The starting design was a 122-residue nanobody (VHH) modelled against a mostly helical patch on an acyl carrier protein from Fibrobacterota. Every structure and binding call here was a prediction drawn from a computed interface, and none was measured.

Target sequence: MDLPSDEQLLERVQNVAIEILKVKREEVTSGAKFIDDLGADSLDKVTLLMALEDEFKESISDEEAKELTTVGSTVDFIKRKIGGIKQ

Starting nanobody: QVQLVESGGGSVQAGGSLRLSCAASGSDFILPNSGWYRQAPGKQRELVAAILAGGGTIYADFVKGRFTISRDNAKNTVYLQMNSLKPEDTAVYYCKAFIYPDLPTRPLDPYWGQGTQVTVSS

Predicted complex (target, then binder):
């Protein structure tokens, strides 16, 4: 199975965030916080996470979603999920 | 072309009720995540209530149990039942929904309605 590179994962997360939040690519840095830095409201964040589930074909539980506060933490989470670590 | 059509706004006295509706036109599909926002003159647009694809709901703190968001999947319509209305609820109310107009090649896109005026007189 060909796994996306770290750069490809970041780009795909950035693209989803840009579409949902209507932010500029240069704002969507790895350390950017969805709510505090990118202006997401509650509907935006929930929708962003659901769009990421659809983009990557992975589920995100409510508990897991609490950890996804930045672009970078979201990329790291997706990398773990796609990498087949399902314990 | 997909459009969101709001209805049900109008004028009402304080303590009254209104029911807002938001329906997708031009296409027959279920709205996954949807919400109602409002904007009073001179204020920023703010989220009032949201309903999620799985049925979960989110309410702004100022709602305090007065409003109820719901969805009728058979009609592809989202509702906002507004009870115990106050003059501070006076605003233009907007529906927002995330829609897939050109699947599978297109990402989820946010769409806004044109807005419906709600006026609450004391």
């Amino acid at each position: 199975m060909d796994l996306p590179s770290d750069e490809q994962l970041l780009e795909r997360v950035q693209n989803v965030a840009i579409e949902i939040l209507k932010v500029k690519r240069e704002e969507v840095t790895s350390g950017a916080k969805f709510i505090d830095d990118l202006g997401a409201d509650s509907l935006d964040k929930v929708t962003l996470l659901m769009a990421l589930e659809d983009e990557f074909k992975e589920s995100i539980s409510d508990e897991e979603a609490k950890e996804l506060t930045t672009v970078g933490s979201t990329v790291d989470f997706i990398k773990r999920k796609i990498g087949g670590i399902k314990q | 072309q997909v459009q969101l059509v709001e209805s049900g706004g109008g004028s009402v006295q304080a303590g009254g009720s209104l029911r807002l509706s938001c329906a997708a036109s031009g296409s027959d599909f279920i709205l996954p995540n949807s919400g109602w926002y409002r904007q009073a003159p001179g204020k920023q647009r703010e989220l009032v209530a949201a309903i999620l694809a799985g049925g979960g709901t989110i309410y702004a703190d100022f709602v305090k149990g007065r409003f109820t968001i719901s969805r009728d999947n058979a009609k592809n319509t989202v509702y906002l039942q507004m009870n115990s209305l106050k003059p501070e609820d006076t605003a233009v109310y907007y529906c927002k929904a995330f829609i897939y107009p050109d699947l599978p090649t297109r990402p989820l896109d946010p769409y806004w309605g044109q807005g419906t005026q709600v006026t609450v007189s004391s």

Numbering ran sequentially along each chain, with no antibody scheme. Target L43 lay among binder N33 (CDR1), Y37 (framework), A50 (CDR2) and F98 (CDR3), and F98 also covered target I20 and T47. Binder N33 hydrogen-bonded to target T47 and Y37 to target D41, while binder K96 formed a salt bridge with target D44. In CDR2, L52 and I58 rested on target V46 and S42. In CDR3, P107, L108 and P110 met target E19, I20 and K22 respectively, and D109 also lay near E19.

Round 1. The binder with N33K and K96L was predicted to bind less avidly than its parent, the starting design. No reliable pose emerged, so the new contacts were unknown. Leucine could not keep the salt bridge to target D44, and lysine was a long, charged replacement for the asparagine bonded to target T47. Either change could have been responsible.

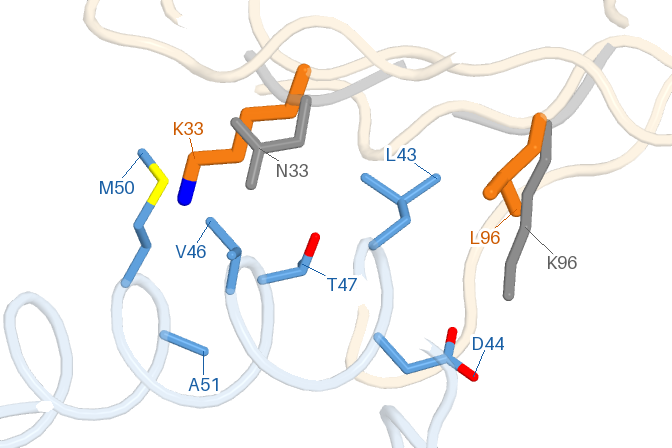
N33K and K96L laid onto the parent's pose near target L43, D44, T47 and M50, with old side chains gray, new ones orange and target residues blue. Here and below, any dashes link polar atoms that lie close in one sampled model; the text counts only contacts that most of the models share.

Round 2 | Y100W, D109S | predicted affinity: sharply up. In CDR3, Y100 had only grazed target D54, whereas the larger tryptophan lay against it. Binder D109 had held a negative charge beside target E19, and serine replaced that likely repulsion with a hydrogen bond. Both changes plausibly helped, and the variant became the parent.

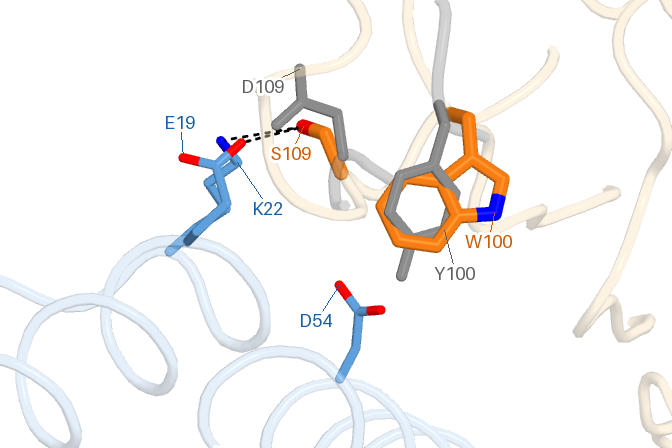
D109S and Y100W with target E19, K22 and D54.

Round 3. The variant with F98N and S109H, both in CDR3, was modelled as a far worse binder than the parent. It could not be placed with confidence. A small, polar asparagine probably could not replace the ring spanning target I20, L43 and T47, and histidine may have disturbed the hydrogen bond to target E19. Neither was kept.

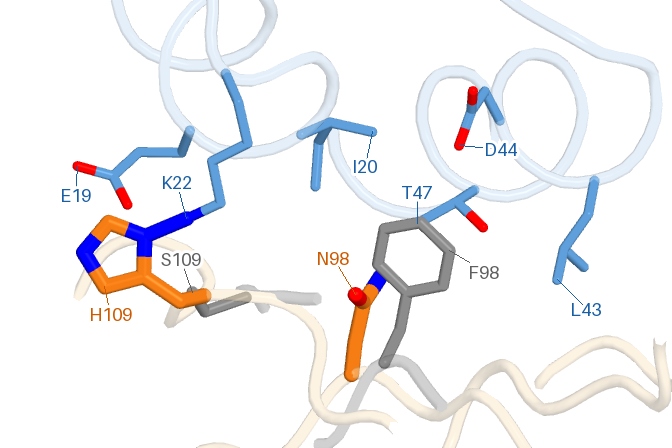
F98N and S109H with target E19, I20, L43 and T47.

Round 4. Once I58F and P110K were made, the binder was expected to grip the target much more loosely than the parent did. Its pose was too uncertain to read. Phenylalanine may have been too bulky where I58 had met target S42, and lysine put a positive charge where P110 had leaned on the equally positive target K22. The parent stood.

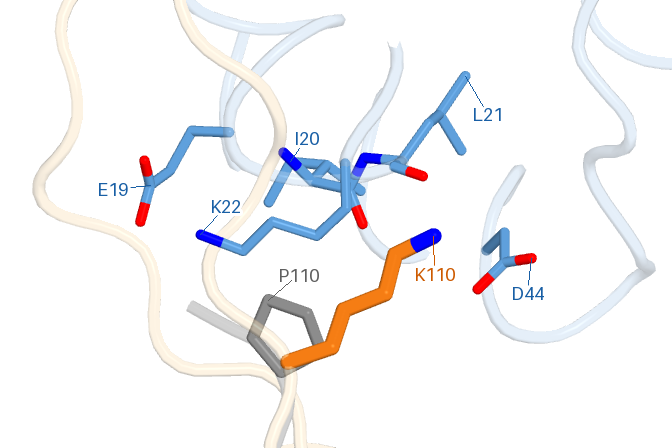
P110K laid onto the parent's pose near target E19, I20, K22 and D44.

Round 5. The binder with P101I and P107R was predicted to bind far more avidly than the parent. Binder position 101 had no lasting target contact before or after. R107 lay against target E19 as the proline had, now with a complementary charge, and the unchanged binder R106 gained a salt bridge to target D54. Removing two prolines may have let CDR3 settle differently against these acidic residues. Both substitutions were carried forward.

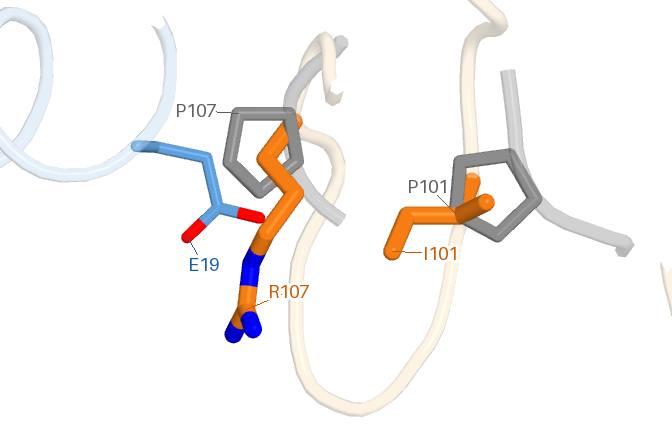
P107R and P101I with target E19.

Round 6 | P32A, S34M | predicted affinity: up. In CDR1, alanine only brushed target M50, on which the proline had rested, and methionine made as little contact with target L43 as serine had. These contacts did not explain the gain. The variant became the parent, and in its model binder R107 formed a salt bridge with target E19.

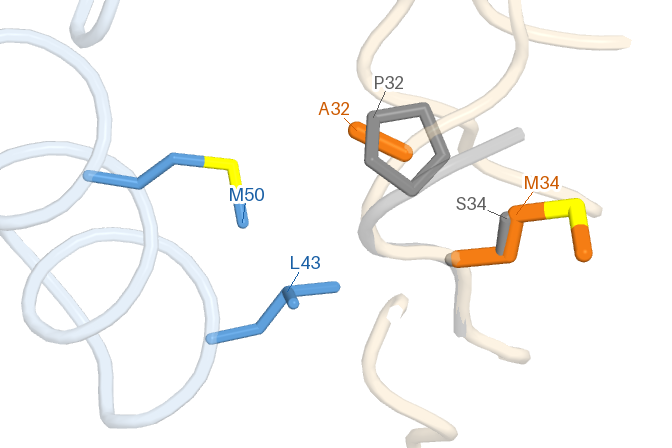
P32A and S34M with target L43 and M50.

Round 7. The variant with N33D and P110V was computed to be a far worse binder than the parent. D33 kept the hydrogen bond to target T47 but brought a negative charge to an already acidic face. V110 touched target K22 alone, where proline had also reached I20. Binder Y37, L108 and S109 lost their packing against target L43, T47 and E19 respectively, suggesting a wider loosening. The pair was dropped.

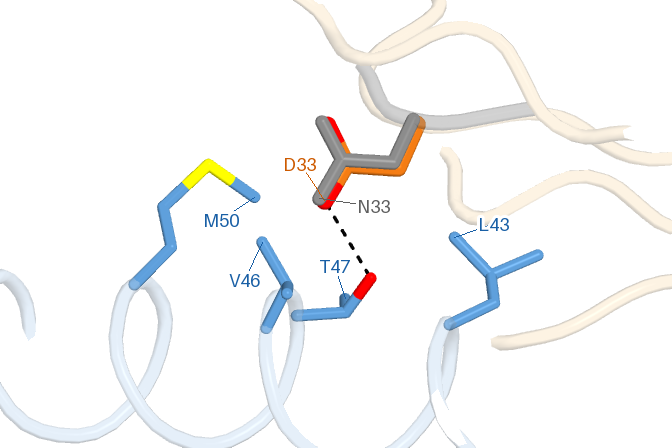
N33D with target L43, V46, T47 and M50.

Round 8. With M34S and P110S made, the binder was expected to grip about as tightly as the parent. Binder position 34 stayed at the fringe of target L43. S110 traded the proline's packing on target I20 and K22 for a backbone-to-backbone hydrogen bond with target E19 and another bond to the I20 backbone. Binder S109 gained a hydrogen bond to target K22, while binder Y37, I58 and S109 each lost some packing. The new bonds may have offset those losses, and the parent was retained.

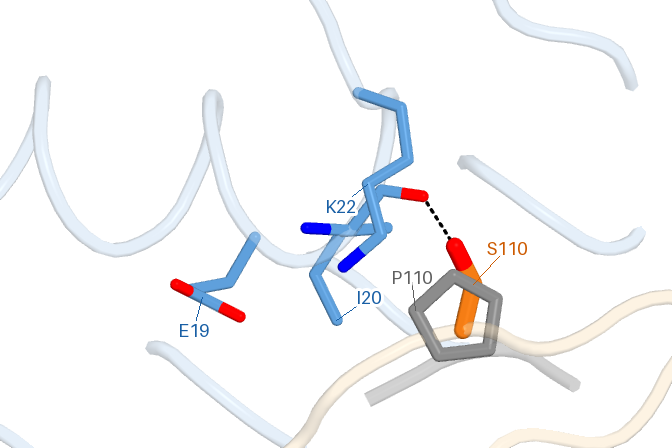
P110S with target E19, I20 and K22.

Round 9. The binder with N33A and R106S was predicted to bind far less avidly than the parent. Alanine lost the hydrogen bond to target T47 and scarcely reached L43, while serine gave up the salt bridge to target D54. Packing by binder Y37, W100 and S109 also thinned. Both substitutions removed a well-matched polar contact, so their shares of the loss could not be separated. Neither was kept.

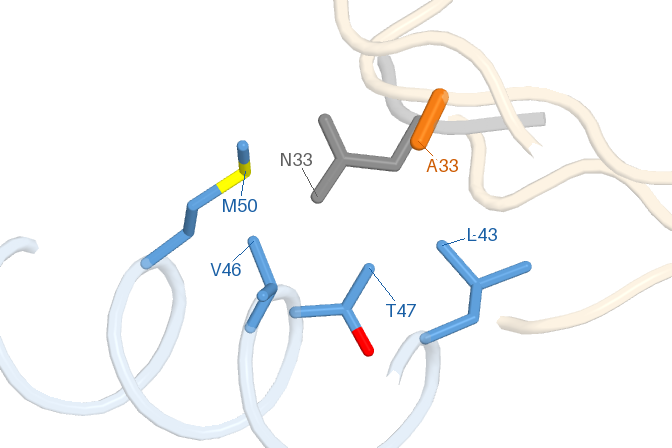
N33A with target L43, V46, T47 and M50.

Round 10 | F98L, R107H | predicted affinity: down. Leucine still covered target L43 and T47 but fell short of I20. Histidine, shorter than arginine and usually neutral, touched target E19 without the salt bridge. Lost reach and lost charge were both plausible causes, and the parent stood.

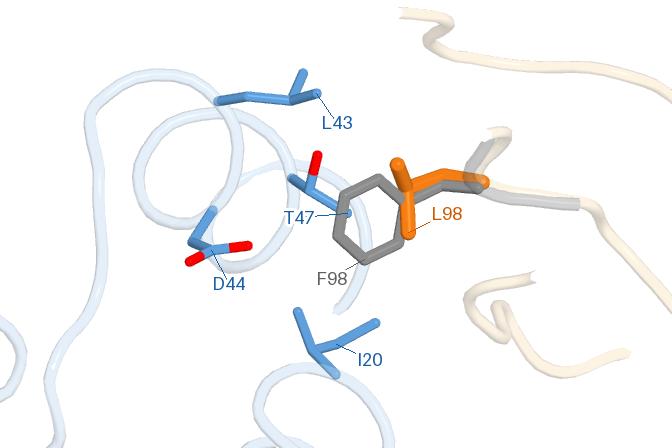
F98L with target I20, L43, D44 and T47.

Round 11. The variant with F98M and P110K was modelled as a much poorer binder than the parent. Methionine kept the ring's contact with target T47 but lost I20 and L43. Lysine also let go of target I20 and remained against the like-charged K22. The pair appeared to uncover the hydrophobic part of the site and was discarded.

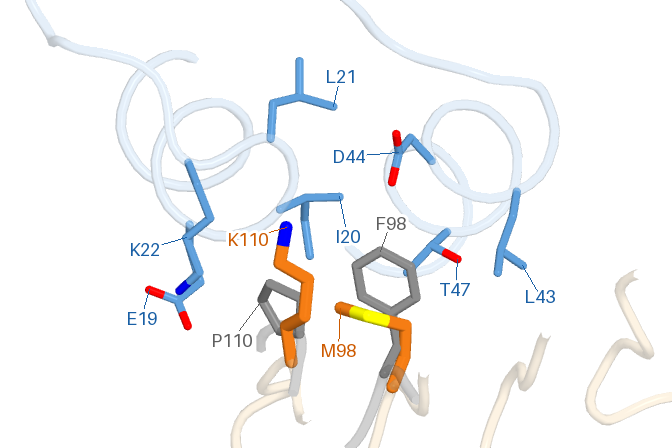
P110K and F98M with target I20, K22, L43 and T47.

Round 12. Once A32I and I58P were made, the predicted grip was looser than the parent's. I32 made fuller contact with target M50, but binder W100 and L108 both lost theirs, so it may have displaced more than it added. P58 no longer held target S42, and binder S109 lost its packing on target E19. Although binder F98 gained contact with target D44, the parent stayed.

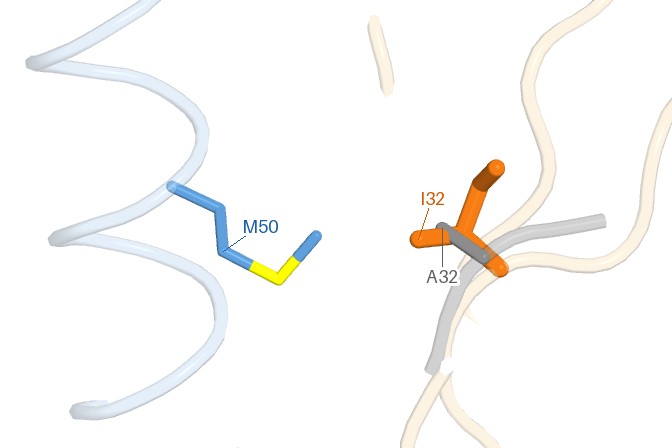
A32I with target M50.

Round 13. The binder with R107K and P110D was expected to bind far less avidly than the parent. Lysine kept the positive charge yet hardly reached target E19, which suggested that arginine's length and forked tip mattered. D110 formed a salt bridge with target K22 in place of the proline's packing on I20 and K22, and binder L108 and S109 lost packing too. The new charge pair apparently could not compensate, and both substitutions were dropped.

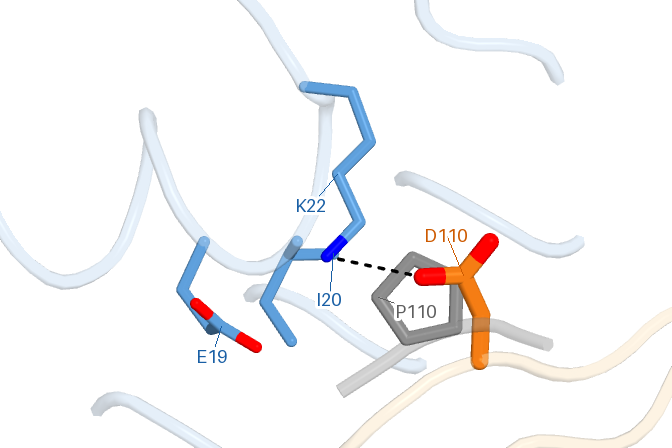
P110D with target E19, I20 and K22.

Round 14 | F98Y, L108V | predicted affinity: down. Tyrosine kept the ring contacts and added hydrogen bonds to target D44 and the I20 backbone, while binder S109 gained one to target K22. Valine, however, touched only target M50, where leucine had spanned I20, T47, M50 and A51. That lost coverage may have outweighed the new bonds, though burying the tyrosine hydroxyl could have had its own cost. The parent stood.

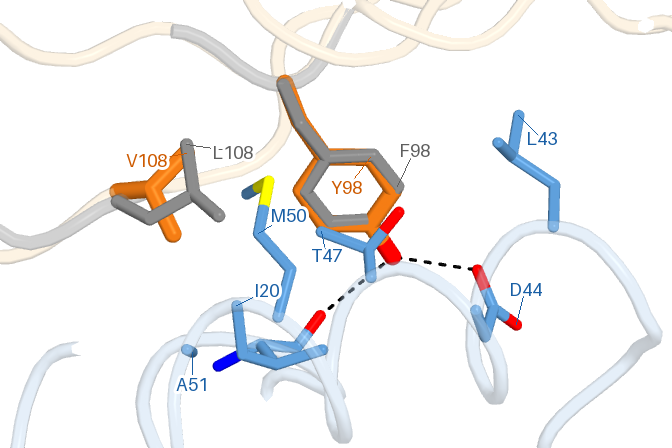
F98Y and L108V with target I20, L43, D44, T47, M50 and A51.

Round 15. The variant with W100Y and P110A was computed to be a worse binder than the parent. Tyrosine hydrogen-bonded to target D54 but lacked the tryptophan's broad contact with M50 and D54. A110 kept target K22 and gained a backbone hydrogen bond with target E19, but lost I20. Binder L108 also slipped off target M50, so polar contacts again seemed an insufficient return for lost packing. Neither substitution was kept.

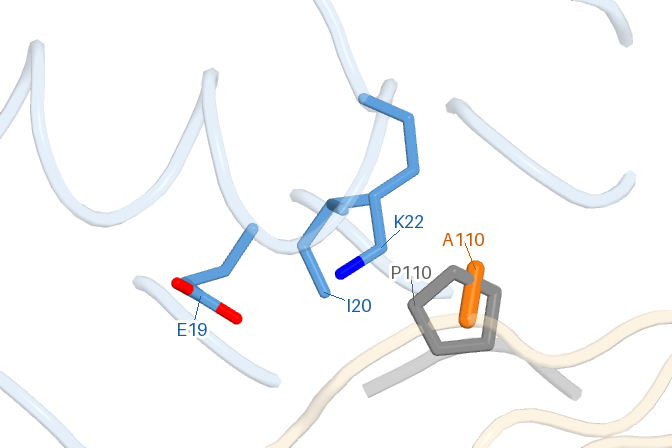
P110A with target E19, I20 and K22.

Round 16. With A50I and P110K in place, the binder was expected to grip far more loosely than the parent. I50 touched target S42 and V46 as well as L43, and K110 lost target I20 while gaining a salt bridge to D44. Binder Y37 and K96 made new contacts, but binder N33 and L47 came off target L43, and I58 came off target S42. The added bulk may have shifted the binder's seating around L43. The pair was discarded.

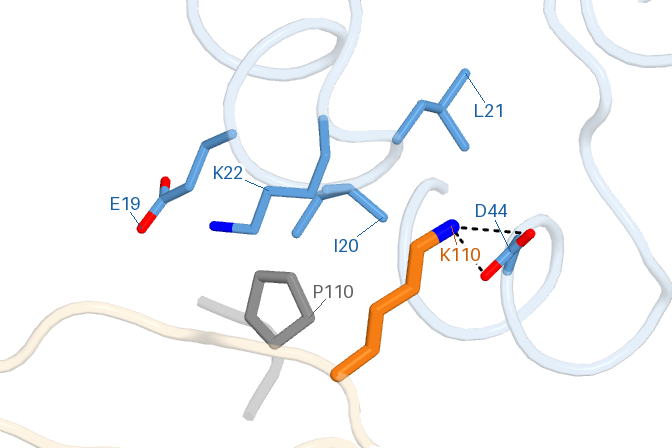
P110K with target E19, I20, K22 and D44.

Round 17. The binder with I58H and R106Q was predicted to bind less avidly than the parent. Histidine made no consistent contact where isoleucine had met target S42, and neutral glutamine only skimmed target D54, with no salt bridge. A new hydrogen bond from binder S109 to target K22 apparently did not make up the difference.

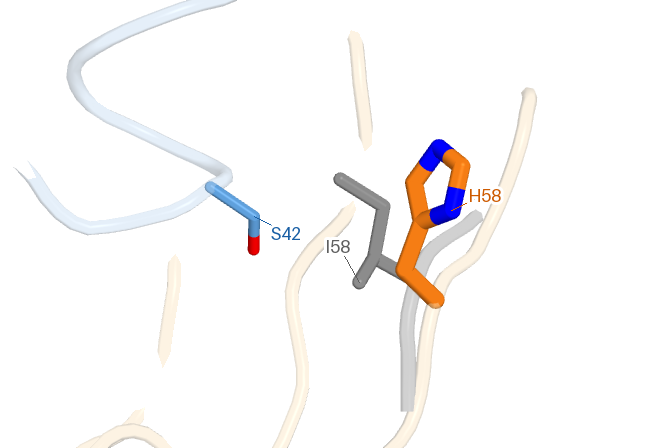
I58H with target S42.

The best design overall was the parent established in round 6, carrying P32A, S34M, Y100W, P101I, P107R and D109S. Its interface was modelled with confidence, and it was predicted to bind far better than the starting design.

Final nanobody: QVQLVESGGGSVQAGGSLRLSCAASGSDFILANMGWYRQAPGKQRELVAAILAGGGTIYADFVKGRFTISRDNAKNTVYLQMNSLKPEDTAVYYCKAFIWIDLPTRRLSPYWGQGTQVTVSS

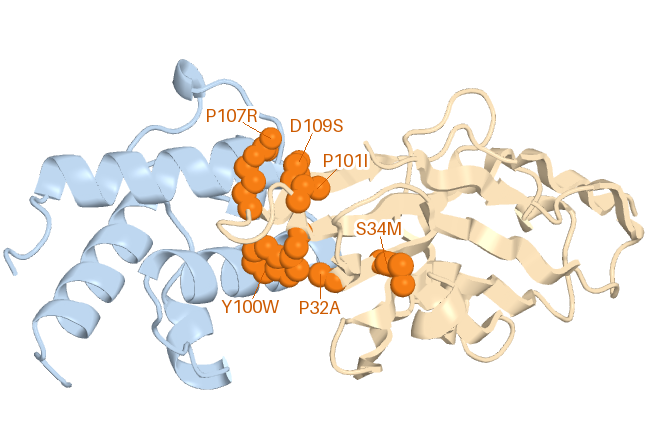
The final complex, with the target pale blue, the binder pale orange and the side chains that differ from the start as orange spheres.

Because substitutions came in pairs, the preferences at single positions remained inferences. The predictions favored a well-covered hydrophobic centre, with binder F98 across target I20, L43 and T47, binder L108 reaching from target I20 to A51, and the broad ring of binder W100 over target M50 and D54. Binder Y37, L47 and a small A50 surrounded target L43, while the aliphatic L52 and I58 met target V46 and S42. Binder A32, M34 and I101 accompanied predicted gains without a clear contact role.

Around that centre, the predictions favored positive charges facing the target's acids: binder K96 at target D44, R106 at target D54 and R107 at target E19. They also favored neutral hydrogen bonders, with binder N33 at target T47, Y37 at target D41 and S109 at target E19. At binder position 110, proline fitted against target I20 and K22, and only the variant containing serine matched it. The changes to avoid were acids at binder 33 or 109, either charge at 110, smaller side chains at 98, 100 or 108, extra bulk at 50, replacement of I58, and loss of the existing salt bridges. New polar contacts bought at the cost of hydrophobic packing at best left predicted binding level.